# An antibody Fv against the RNA polymerase subunit Rpo4

The surface covered by this antibody consisted of two helical stretches and the loops following them, a patchwork of charged side chains and exposed hydrophobic ones. It belonged to DNA-directed RNA polymerase subunit Rpo4 from the TACK group of archaea, though the sequence used may be only one domain. All structures and binding outcomes here were computed predictions, and none was measured experimentally.

Target sequence: MSFKVLSKKPITIHEAKEMLAKAVEGMDLESDQLLLRTLDYLSKFSKIDGQTARRIVERLVAEVELTEEEAVEVVNILPGTVEELRTITNGWRKMMKTETLEKILHILAEETGKKS

Starting Fv: VH: EVQLQQSGPELVQPGASVKISCKTSGYTSTVNDMHWVKQSHGKSLEWIGGILYGNGDTSYKQSFKDKATLTVDKSSSTAYMELNSLTSEDSAVYYCATGNLAYWGQGTLVTVSA VL: DILLTQSPAILSVSPGERVSFSCRASQSVYLFLHWFQQRINGSPRLLIEYARFSFSGIPSRFSGSGSGTDFTLTINSVESEDIADYYCQQSWLLPLTFGSGTKLEIK

Co-folded model of the target and the binder:
Amino acid sequence: MSFKVLSKKPITIHEAKEMLAKAVEGMDLESDQLLLRTLDYLSKFSKIDGQTARRIVERLVAEVELTEEEAVEVVNILPGTVEELRTITNGWRKMMKTETLEKILHILAEETGKKS
Amino acid sequence: EVQLQQSGPELVQPGASVKISCKTSGYTSTVNDMHWVKQSHGKSLEWIGGILYGNGDTSYKQSFKDKATLTVDKSSSTAYMELNSLTSEDSAVYYCATGNLAYWGQGTLVTVSA
Amino acid sequence: DILLTQSPAILSVSPGERVSFSCRASQSVYLFLHWFQQRINGSPRLLIEYARFSFSGIPSRFSGSGSGTDFTLTINSVESEDIADYYCQQSWLLPLTFGSGTKLEIK
């Protein structure tokens, strides 16, 4: 391929699962069982739906100034501790202050059904 | 054929802890998680949490987050659930289940005496 | 949390009759709804996975239908061994949740 994508929007695994589940729901094929088992495998321990995942991505971009790709990576994993989050951010070629990581975790906690 | 064998019944005092084991035999490549489910006498089933064998990641229902701790020992194909600070409300049968809840252990009765 | 509402709480039928169990989800779970049988003193037994697919070894008299929010388990000719509690369970989102169950009694 001799050209770059000028714009693309990364989607979270939560959004992809929802899109596929909607597509399969409209089908009457007996092969649906294998696809459904595969979707379950890929989304083990999914706590949030696609709309919530997209909302978190938008907050991380706006409030923490992550790139959309960085935010999607965080949301796909939903880390619960600073240590887990540092494992994710290790490859970003950015120095990430603990304060910033704690802000990310706070946003995740607010959106994942902790509606406190 | 996947079989799950749980540790035997427990009679314990309030405030104690208990650790229930769940050993898997006949494992297939599609079985990569373990879930724990509570059933109080005469009541419905309540999911406590689950753990992935591959990386040890856990998820808990909020009401059990401070009550239960899930671990796995991959070398023995054994999963564990520890329940702490037991009260009479914790008296129930506890099940382990895997394979998207297709395969269940026989249950472990926990009774918290007065 | 996704609430699963089962109705009725008790079904009482004669052997050979057709019976249907209802489960309604508080939001769409697409096809990620499963049915379990639990006999007295027994562990839950998976009957139907993904709303409509019989699990391995399940008698053909059991079938499932529905999608989204409304689901039905059907036994087309009830046998005495079918005396049990029946639960629906969703796997769309954590926490996994179960319905309150329907008890099947045989006259």
């Amino acid at each position: 391929m001799s050209f770059k994508v000028l714009s693309k929007k990364p989607i979270t695994i939560h959004e992809a699962k929802e899109m596929l589940a909607k597509a399969v729901e409209g089908m009457d094929l007996e092969s649906d069982q294998l696809l459904l088992r595969t979707l379950d495998y890929l989304s083990k321990f999914s706590k949030i739906d696609g709309q919530t995942a997209r909302r978190i991505v938008e907050r991380l971009v706006a409030e923490v100034e992550l790139t959309e790709e960085e935010a999607v990576e965080v949301v796909n994993i939903l880390p619960g501790t600073v240590e887990e989050l540092r494992t994710i951010t290790n490859g970003w070629r950015k120095m990430m202050k603990t304060e910033t990581l704690e802000k990310i975790l706070h946003i995740l906690a607010e959106e994942t059904g902790k509606k406190s | 054929e996947v079989q799950l064998q749980q540790s035997g019944p427990e009679l314990v005092q309030p405030g104690a802890s208990v650790k229930i084991s769940c050993k898997t035999s006949g494992y297939t490549s599609t079985v990569n998680d373990m879930h724990w489910v509570k059933q109080s006498h005469g009541k419905s089933l309540e999911w406590i949490g689950g753990i992935l064998y591959g990386n040890g990641d856990t998820s808990y229902k909020q009401s059990f987050k401070d009550k239960a701790t899930l671990t796995v020992d991959k070398s023995s194909s054994t999963a564990y659930m520890e329940l702490n600070s037991l009260t009479s409300e914790d008296s129930a049968v506890y099940y382990c289940a895997t394979g998207n809840l297709a395969y269940w252990g026989q249950g472990t009765l926990v009774t918290v005496s007065a | 949390d996704i609430l699963l509402t089962q109705s009725p709480a008790i079904l009482s039928v004669s052997p050979g009759e057709r019976v249907s169990f209802s489960c309604r989800a508080s939001q769409s779970v697409y096809l990620f709804l499963h049915w379990f049988q639990q006999r007295i003193n027994g562990s839950p037994r998976l009957l139907i996975e993904y709303a409509r697919f019989s699990f391995s070894g399940i008698p053909s008299r059991f079938s499932g239908s529905g999608s989204g929010t409304d689901f039905t388990l059907t036994i087309n000719s009830v046998e005495s061994e079918d005396i049990a509690d029946y639960y629906c369970q969703q796997s769309w989102l954590l926490p996994l949740t179960f319905g309150s169950g329907t008890k099947l009694e045989i006259k």

Residues are numbered sequentially along each chain, without an antibody numbering scheme. Initially the light chain covered the target's helical residues from Lys17 to Glu25 and from Leu36 to Asp40, while both chains met the loop beginning at Lys44. Each step made one or more swaps in the template, meaning the best design so far, and was judged against it.

## Light-chain Y50T

Light-chain Tyr50, in CDR-L2, lay against the target's Leu36, Arg37 and Asp40 and hydrogen-bonded to Asp40. Swapping it for threonine left predicted binding essentially unchanged, and tyrosine stayed.

Threonine reached only Leu36, and heavy-chain Asp33 lost its salt bridge to the target's Lys44. However, heavy-chain Asn100 and light-chain His34 formed hydrogen bonds to Asp40, which may have compensated.

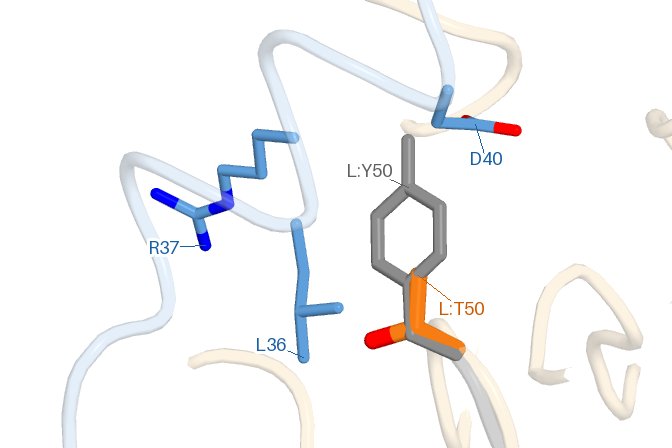
Light-chain Y50T beside the target's Leu36, Arg37 and Asp40, with the old side chain gray, the new one orange and target residues blue. Each close-up shows one of several predicted models, with close polar atoms joined by dashes; a bond that most other predictions lack is treated as absent in the text.

## Light-chain F53T

Light-chain Phe53, also in CDR-L2, touched the target's Glu30, Asp32 and Gln33. Threonine here was predicted to improve binding and entered the template.

It retained only the Glu30 contact. Light-chain Leu31 shifted from the target's Leu36 to Leu29, light-chain Tyr50 gained Leu39, and light-chain Phe32 left Leu36 and Asp40. A small polar side chain probably suited this acidic patch better than a hydrophobic ring.

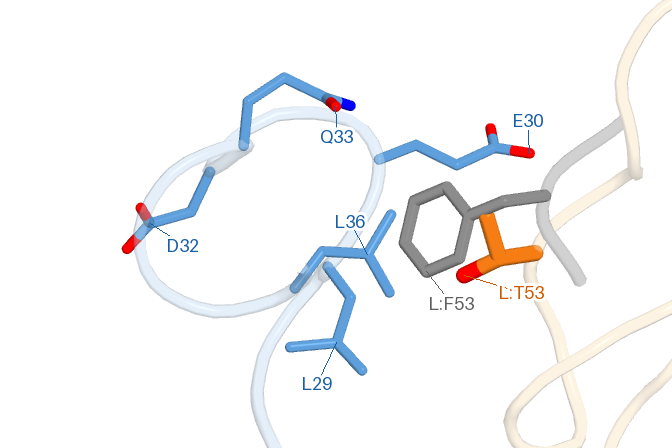
Light-chain F53T with the target's Leu29, Glu30, Asp32, Gln33 and Leu36.

## Light-chain L93E

In CDR-L3, light-chain Leu93 rested on the target's Ile48 and Asp49. The swap to glutamate was computed to be unfavorable and was dropped.

Glutamate merely grazed the target's Ser43, the pose shifted, and the salt bridge from heavy-chain Asp33 to Lys44 broke. A carboxylate was probably a poor neighbor for both hydrophobic Ile48 and acidic Asp49.

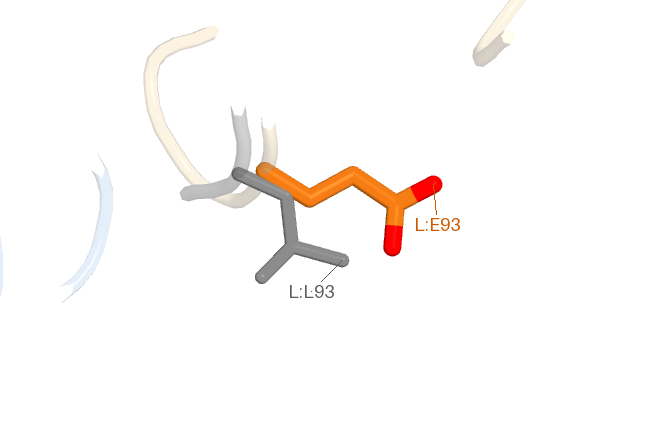
Light-chain L93E, with the old binder superimposed on the new pose and no target residue within drawing range.

## Light-chain Y30T + L93T

Light-chain Tyr30, in CDR-L1, hydrogen-bonded to the target's Glu18 and lay along Ala21, Lys22 and Glu25, while light-chain Leu93 met Ile48 and Asp49. Replacing both with threonine was predicted to destabilize the complex severely, and neither swap was kept.

No reliable binding geometry emerged. Shortening both side chains may have removed support at separate sites, but their shares of the loss could not be distinguished.

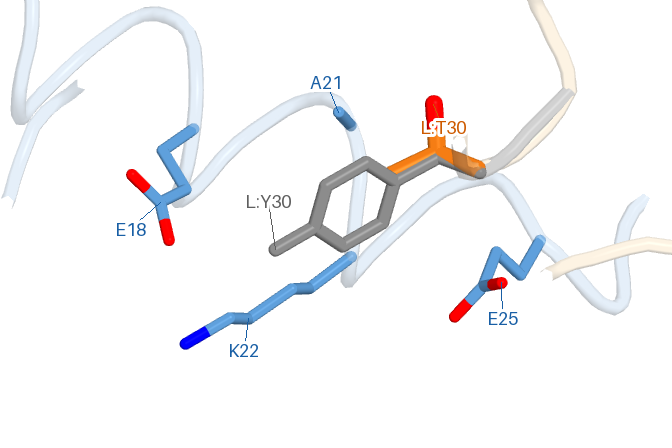
Light-chain Y30T, overlaid on the earlier design's pose, with the target's Glu18, Ala21, Lys22 and Glu25.

## Light-chain Y30P + S54I

This step put proline in place of light-chain Tyr30, the partner of the target's Glu18, and isoleucine in place of light-chain Ser54, whose backbone hydrogen-bonded to the target's Glu30. The variant ranked far lower and was discarded.

Its placement on the target was uncertain. Proline lacks tyrosine's reach and hydroxyl and constrains the backbone, a plausible cause, although isoleucine may have contributed.

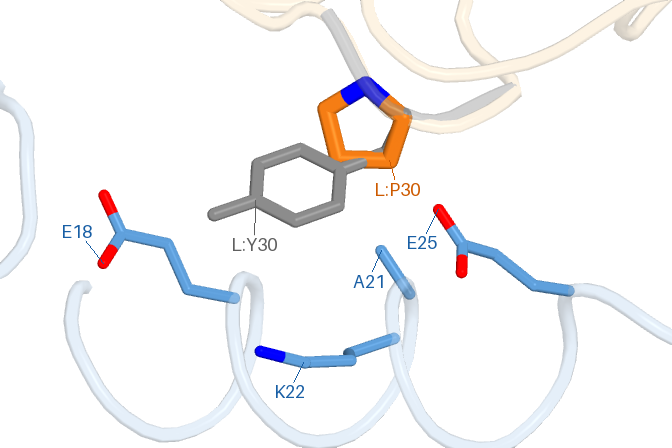
Light-chain Y30P near the target's Glu18, Ala21, Lys22 and Glu25.

## Light-chain T53Y + L94V

Light-chain Thr53, touching the target's Glu30, became tyrosine. Light-chain Leu94, which contacted the target's Phe45 and shared a backbone hydrogen bond with Ser46, became valine. Together they were expected to hurt binding, so the template stood.

Tyrosine touched the target's Leu29, Glu30 and Gln33 and hydrogen-bonded to the Leu29 backbone. But the pose moved: valine met Lys44 instead of Phe45 and Ser46, and heavy-chain Asp33 lost its salt bridge. Restoring a bulky ring may have displaced the antibody, though this step could not separate the swaps.

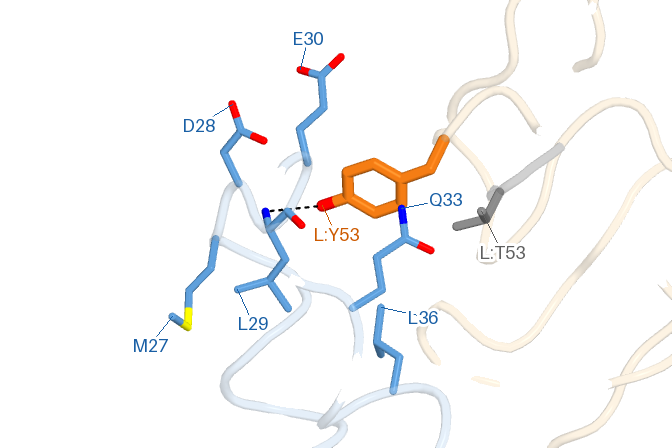
Light-chain T53Y among target residues including Leu29, Glu30, Gln33 and Leu36.

## Heavy-chain N32D

Heavy-chain Asn32, in CDR-H1, only brushed the target's Lys44. Aspartate was predicted to stabilize the complex and was carried forward.

The contact remained marginal, so packing did not explain the gain. Aspartate has nearly the shape of asparagine, and its negative charge may have attracted the lysine without a direct salt bridge.

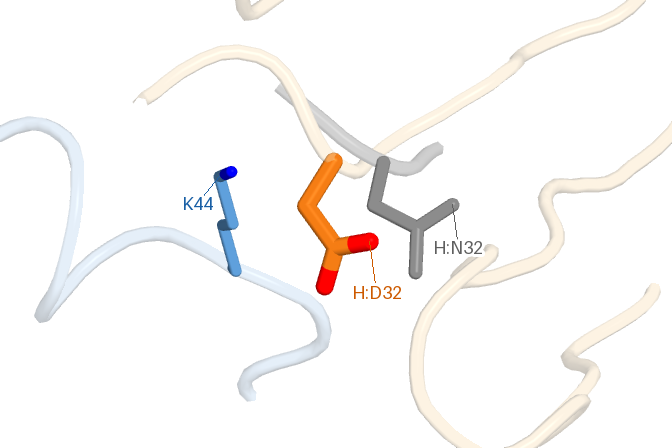
Heavy-chain N32D beside the target's Lys44.

## Light-chain Y30V + F32E

Valine replaced light-chain Tyr30 on the target's Glu18 helix, and glutamate replaced light-chain Phe32, which lay against the target's Lys17, Ala21, Leu39 and Ser43. The pair was predicted to impair binding greatly and was rejected.

The antibody could not be placed with confidence. Losing the tyrosine, putting a charge against hydrophobic Ala21 and Leu39, or both could have been responsible.

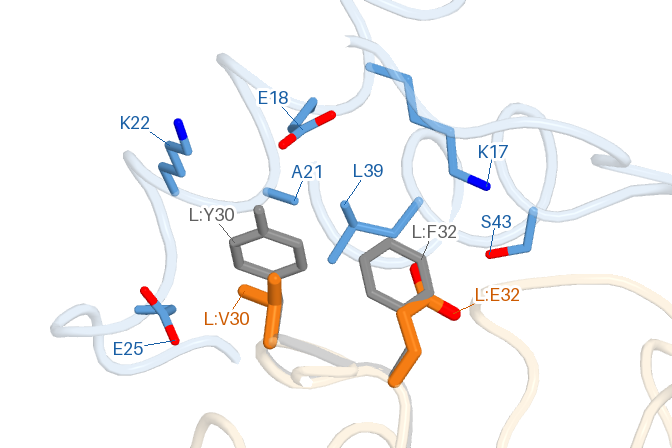
Light-chain Y30V + F32E, superimposed on the earlier pose, with target residues including Lys17, Glu18, Ala21, Leu39 and Ser43.

## Light-chain L94I

Light-chain Leu94 still lay against the target's Phe45 and Ser46. With isoleucine the design ranked about level, and leucine remained.

Isoleucine touched Phe45 and Lys47 and preserved the hydrogen bond to Ser46, while light-chain Phe32 traded several contacts for one with the target's Asp40. A bond between backbones can survive a change of side chain, which probably explained the tolerance.

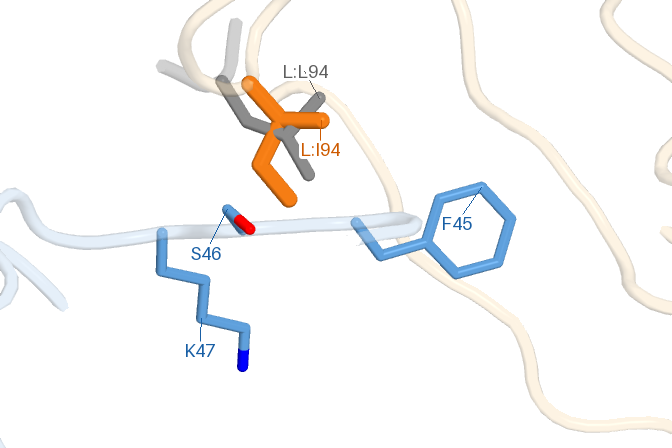
Light-chain L94I with the target's Phe45, Ser46 and Lys47.

## Light-chain Y30W

Here light-chain Tyr30, which spanned the target's Glu18 to Glu25, was swapped alone for tryptophan. The change was computed to be strongly unfavorable, and tyrosine was retained.

Tryptophan still covered Glu18, Ala21 and Lys22, but lost the Glu18 hydrogen bond and the Glu25 contact. Light-chain Ser67 also left Glu25. Aromatic bulk alone seemed insufficient: tyrosine's shape and hydroxyl, absent from every replacement tried, probably mattered.

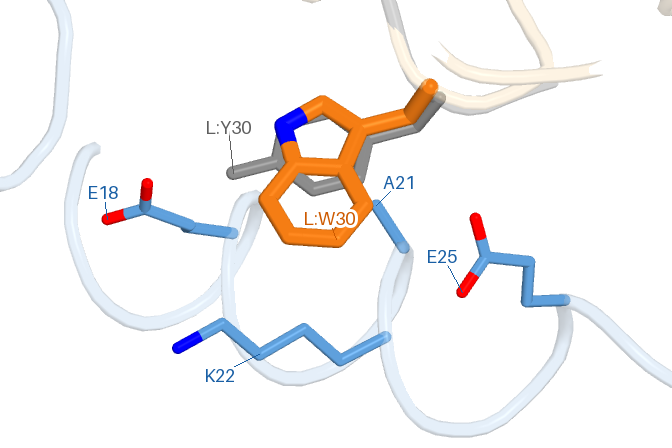
Light-chain Y30W against the target's Glu18, Ala21, Lys22 and Glu25.

## Light-chain E49Y

Light-chain Glu49, a framework residue, formed a salt bridge with the target's Arg37 but also sat near the like-charged Asp40. Tyrosine made no appreciable difference to predicted binding and was not adopted.

It only skimmed the target's Leu36, while light-chain Tyr50 gained a hydrogen bond to Ser43. Removing an attraction and a repulsion together may have evened out.

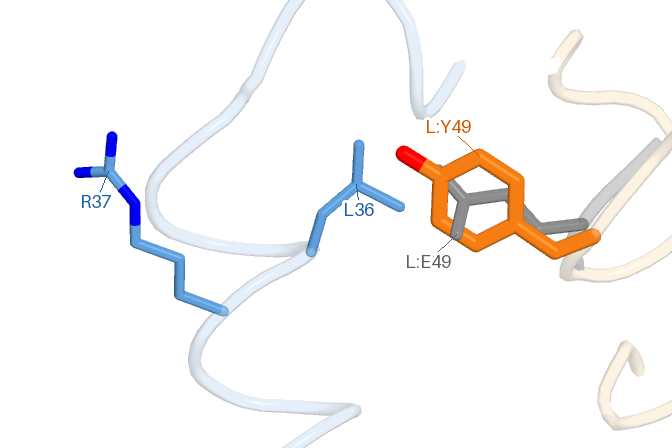
Light-chain E49Y near the target's Leu36 and Arg37.

## Heavy-chain D57E + light-chain L94V

Heavy-chain Asp57, in CDR-H2, scarcely reached the target's Phe45, which light-chain Leu94 also contacted. With glutamate and valine in their respective places the design ranked higher and became the template.

The longer glutamate lay against Phe45, and valine touched Phe45 and Lys47 while keeping the backbone bond to Ser46. Closer enclosure of the ring may have helped, though neither swap was isolated. Valine's fit here suggested that Tyr53 had been the likelier problem in the earlier pairing.

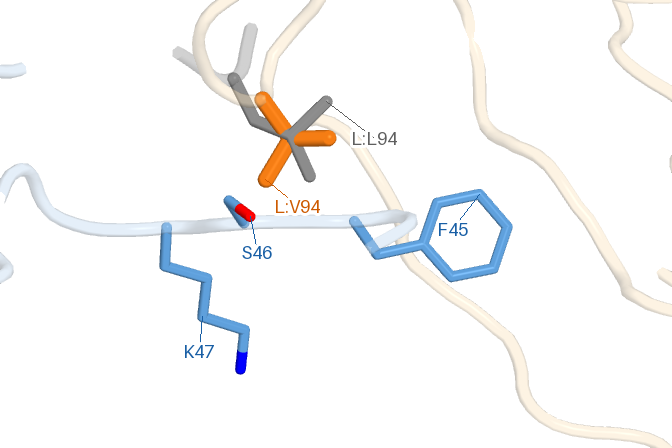
Light-chain L94V with the target's Phe45, Ser46 and Lys47.

## Heavy-chain S29E

Heavy-chain Ser29, in CDR-H1, had no persistent contact with the target. Glutamate was computed to be neutral and was left out.

It found no partner either, suggesting that added negative charge did little this far from the target.

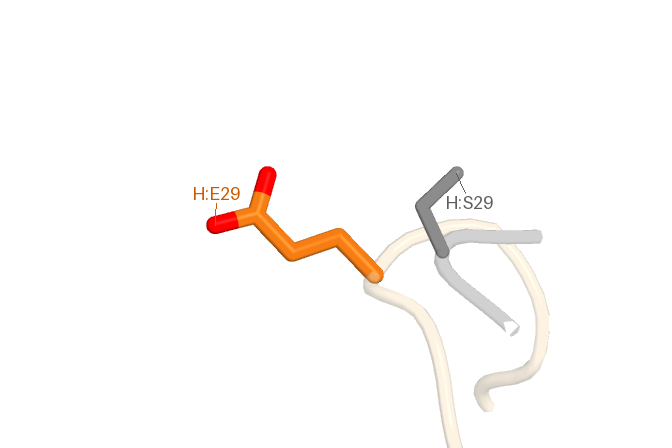
Heavy-chain S29E, with no target residue near enough to appear.

## Light-chain S54R

By this stage light-chain Ser54 made no lasting target contact. Arginine was expected neither to help nor to hurt, so the template was unchanged.

Despite the acidic target loop facing CDR-L2, arginine formed no stable interaction and probably remained in solvent.

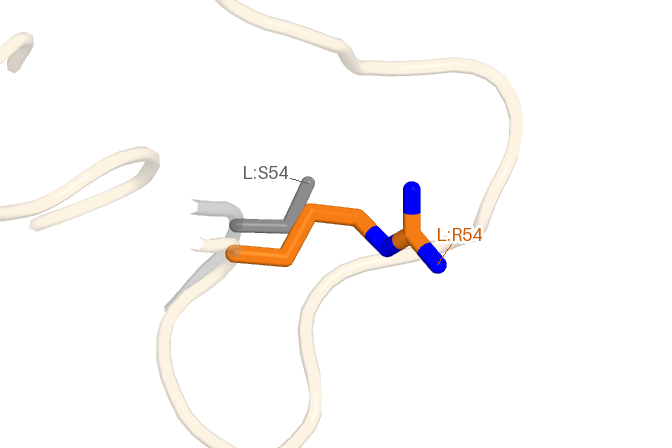
Light-chain S54R, with the target outside the range drawn.

## Heavy-chain G54E + light-chain L96W

Neither heavy-chain Gly54, in CDR-H2, nor light-chain Leu96, in CDR-L3, consistently touched the target. Their swaps to glutamate and tryptophan were together predicted to improve binding, and both were kept.

Glutamate stayed out of contact, and tryptophan lightly touched the target's Ser43 and Lys44. Heavy-chain Asn100 gained hydrogen bonds to Ser43 and the Asp40 backbone, while light-chain Leu31 and Phe32 left the target's Leu36. The indole may have repositioned CDR-H3, but credit could not be assigned to either swap alone.

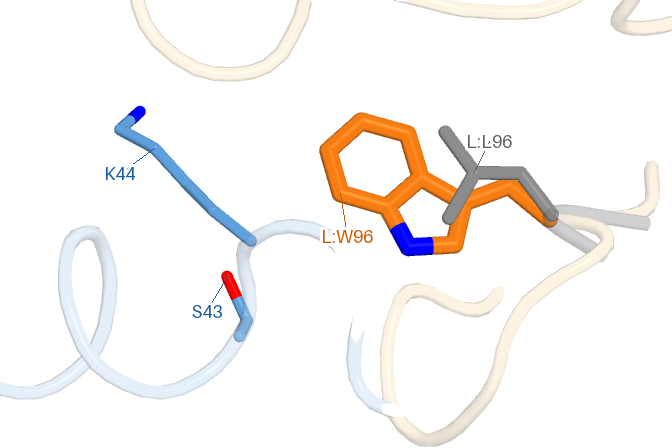
Light-chain L96W beside the target's Ser43 and Lys44.

## The resulting design

The best design carried heavy-chain N32D + G54E + D57E and light-chain F53T + L94V + L96W. It ranked far higher than the starting Fv in predicted binding, with a confidently modelled interface.

Final Fv: VH: EVQLQQSGPELVQPGASVKISCKTSGYTSTVDDMHWVKQSHGKSLEWIGGILYENGETSYKQSFKDKATLTVDKSSSTAYMELNSLTSEDSAVYYCATGNLAYWGQGTLVTVSA VL: DILLTQSPAILSVSPGERVSFSCRASQSVYLFLHWFQQRINGSPRLLIEYARTSFSGIPSRFSGSGSGTDFTLTINSVESEDIADYYCQQSWLVPWTFGSGTKLEIK

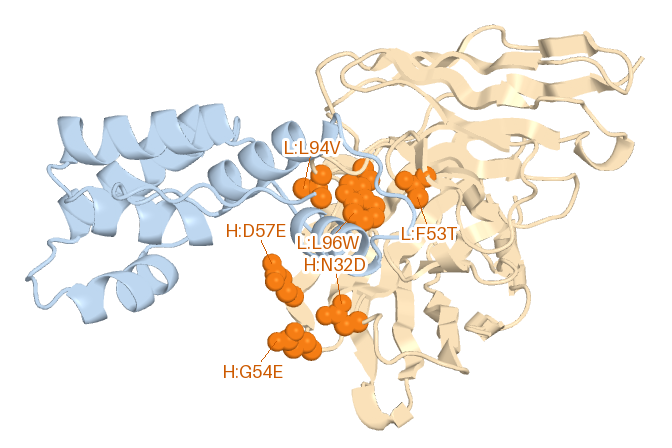
The whole final complex, with the target pale blue, the binder pale orange and side chains differing from the start as orange spheres.

## What the predictions favored on Rpo4

On the target's helix from Lys17 to Glu25, the predictions favored tyrosine at light-chain position 30, hydrogen-bonded to Glu18, with light-chain Phe32 and Trp92 providing further aromatic cover. The target's Asp40 and Ser43 took hydrogen bonds from light-chain Tyr50 or heavy-chain Asn100, although that tyrosine was replaceable.

Around the target's Lys44, the favored partners were acidic: heavy-chain Asp33 in a salt bridge and Asp32 nearby. The target's Phe45 was enclosed by heavy-chain Leu52, Glu57 and Ser59 and by a branched aliphatic residue at light-chain position 94, whose backbone bonded to Ser46. Light-chain position 93 favored leucine beside the target's Ile48, and position 53 favored small, polar threonine.

The predictions argued against replacing light-chain Tyr30, placing an acid at light-chain position 93 or keeping a bulky ring at light-chain position 53. Single charges added beyond the target's reach brought no predicted benefit.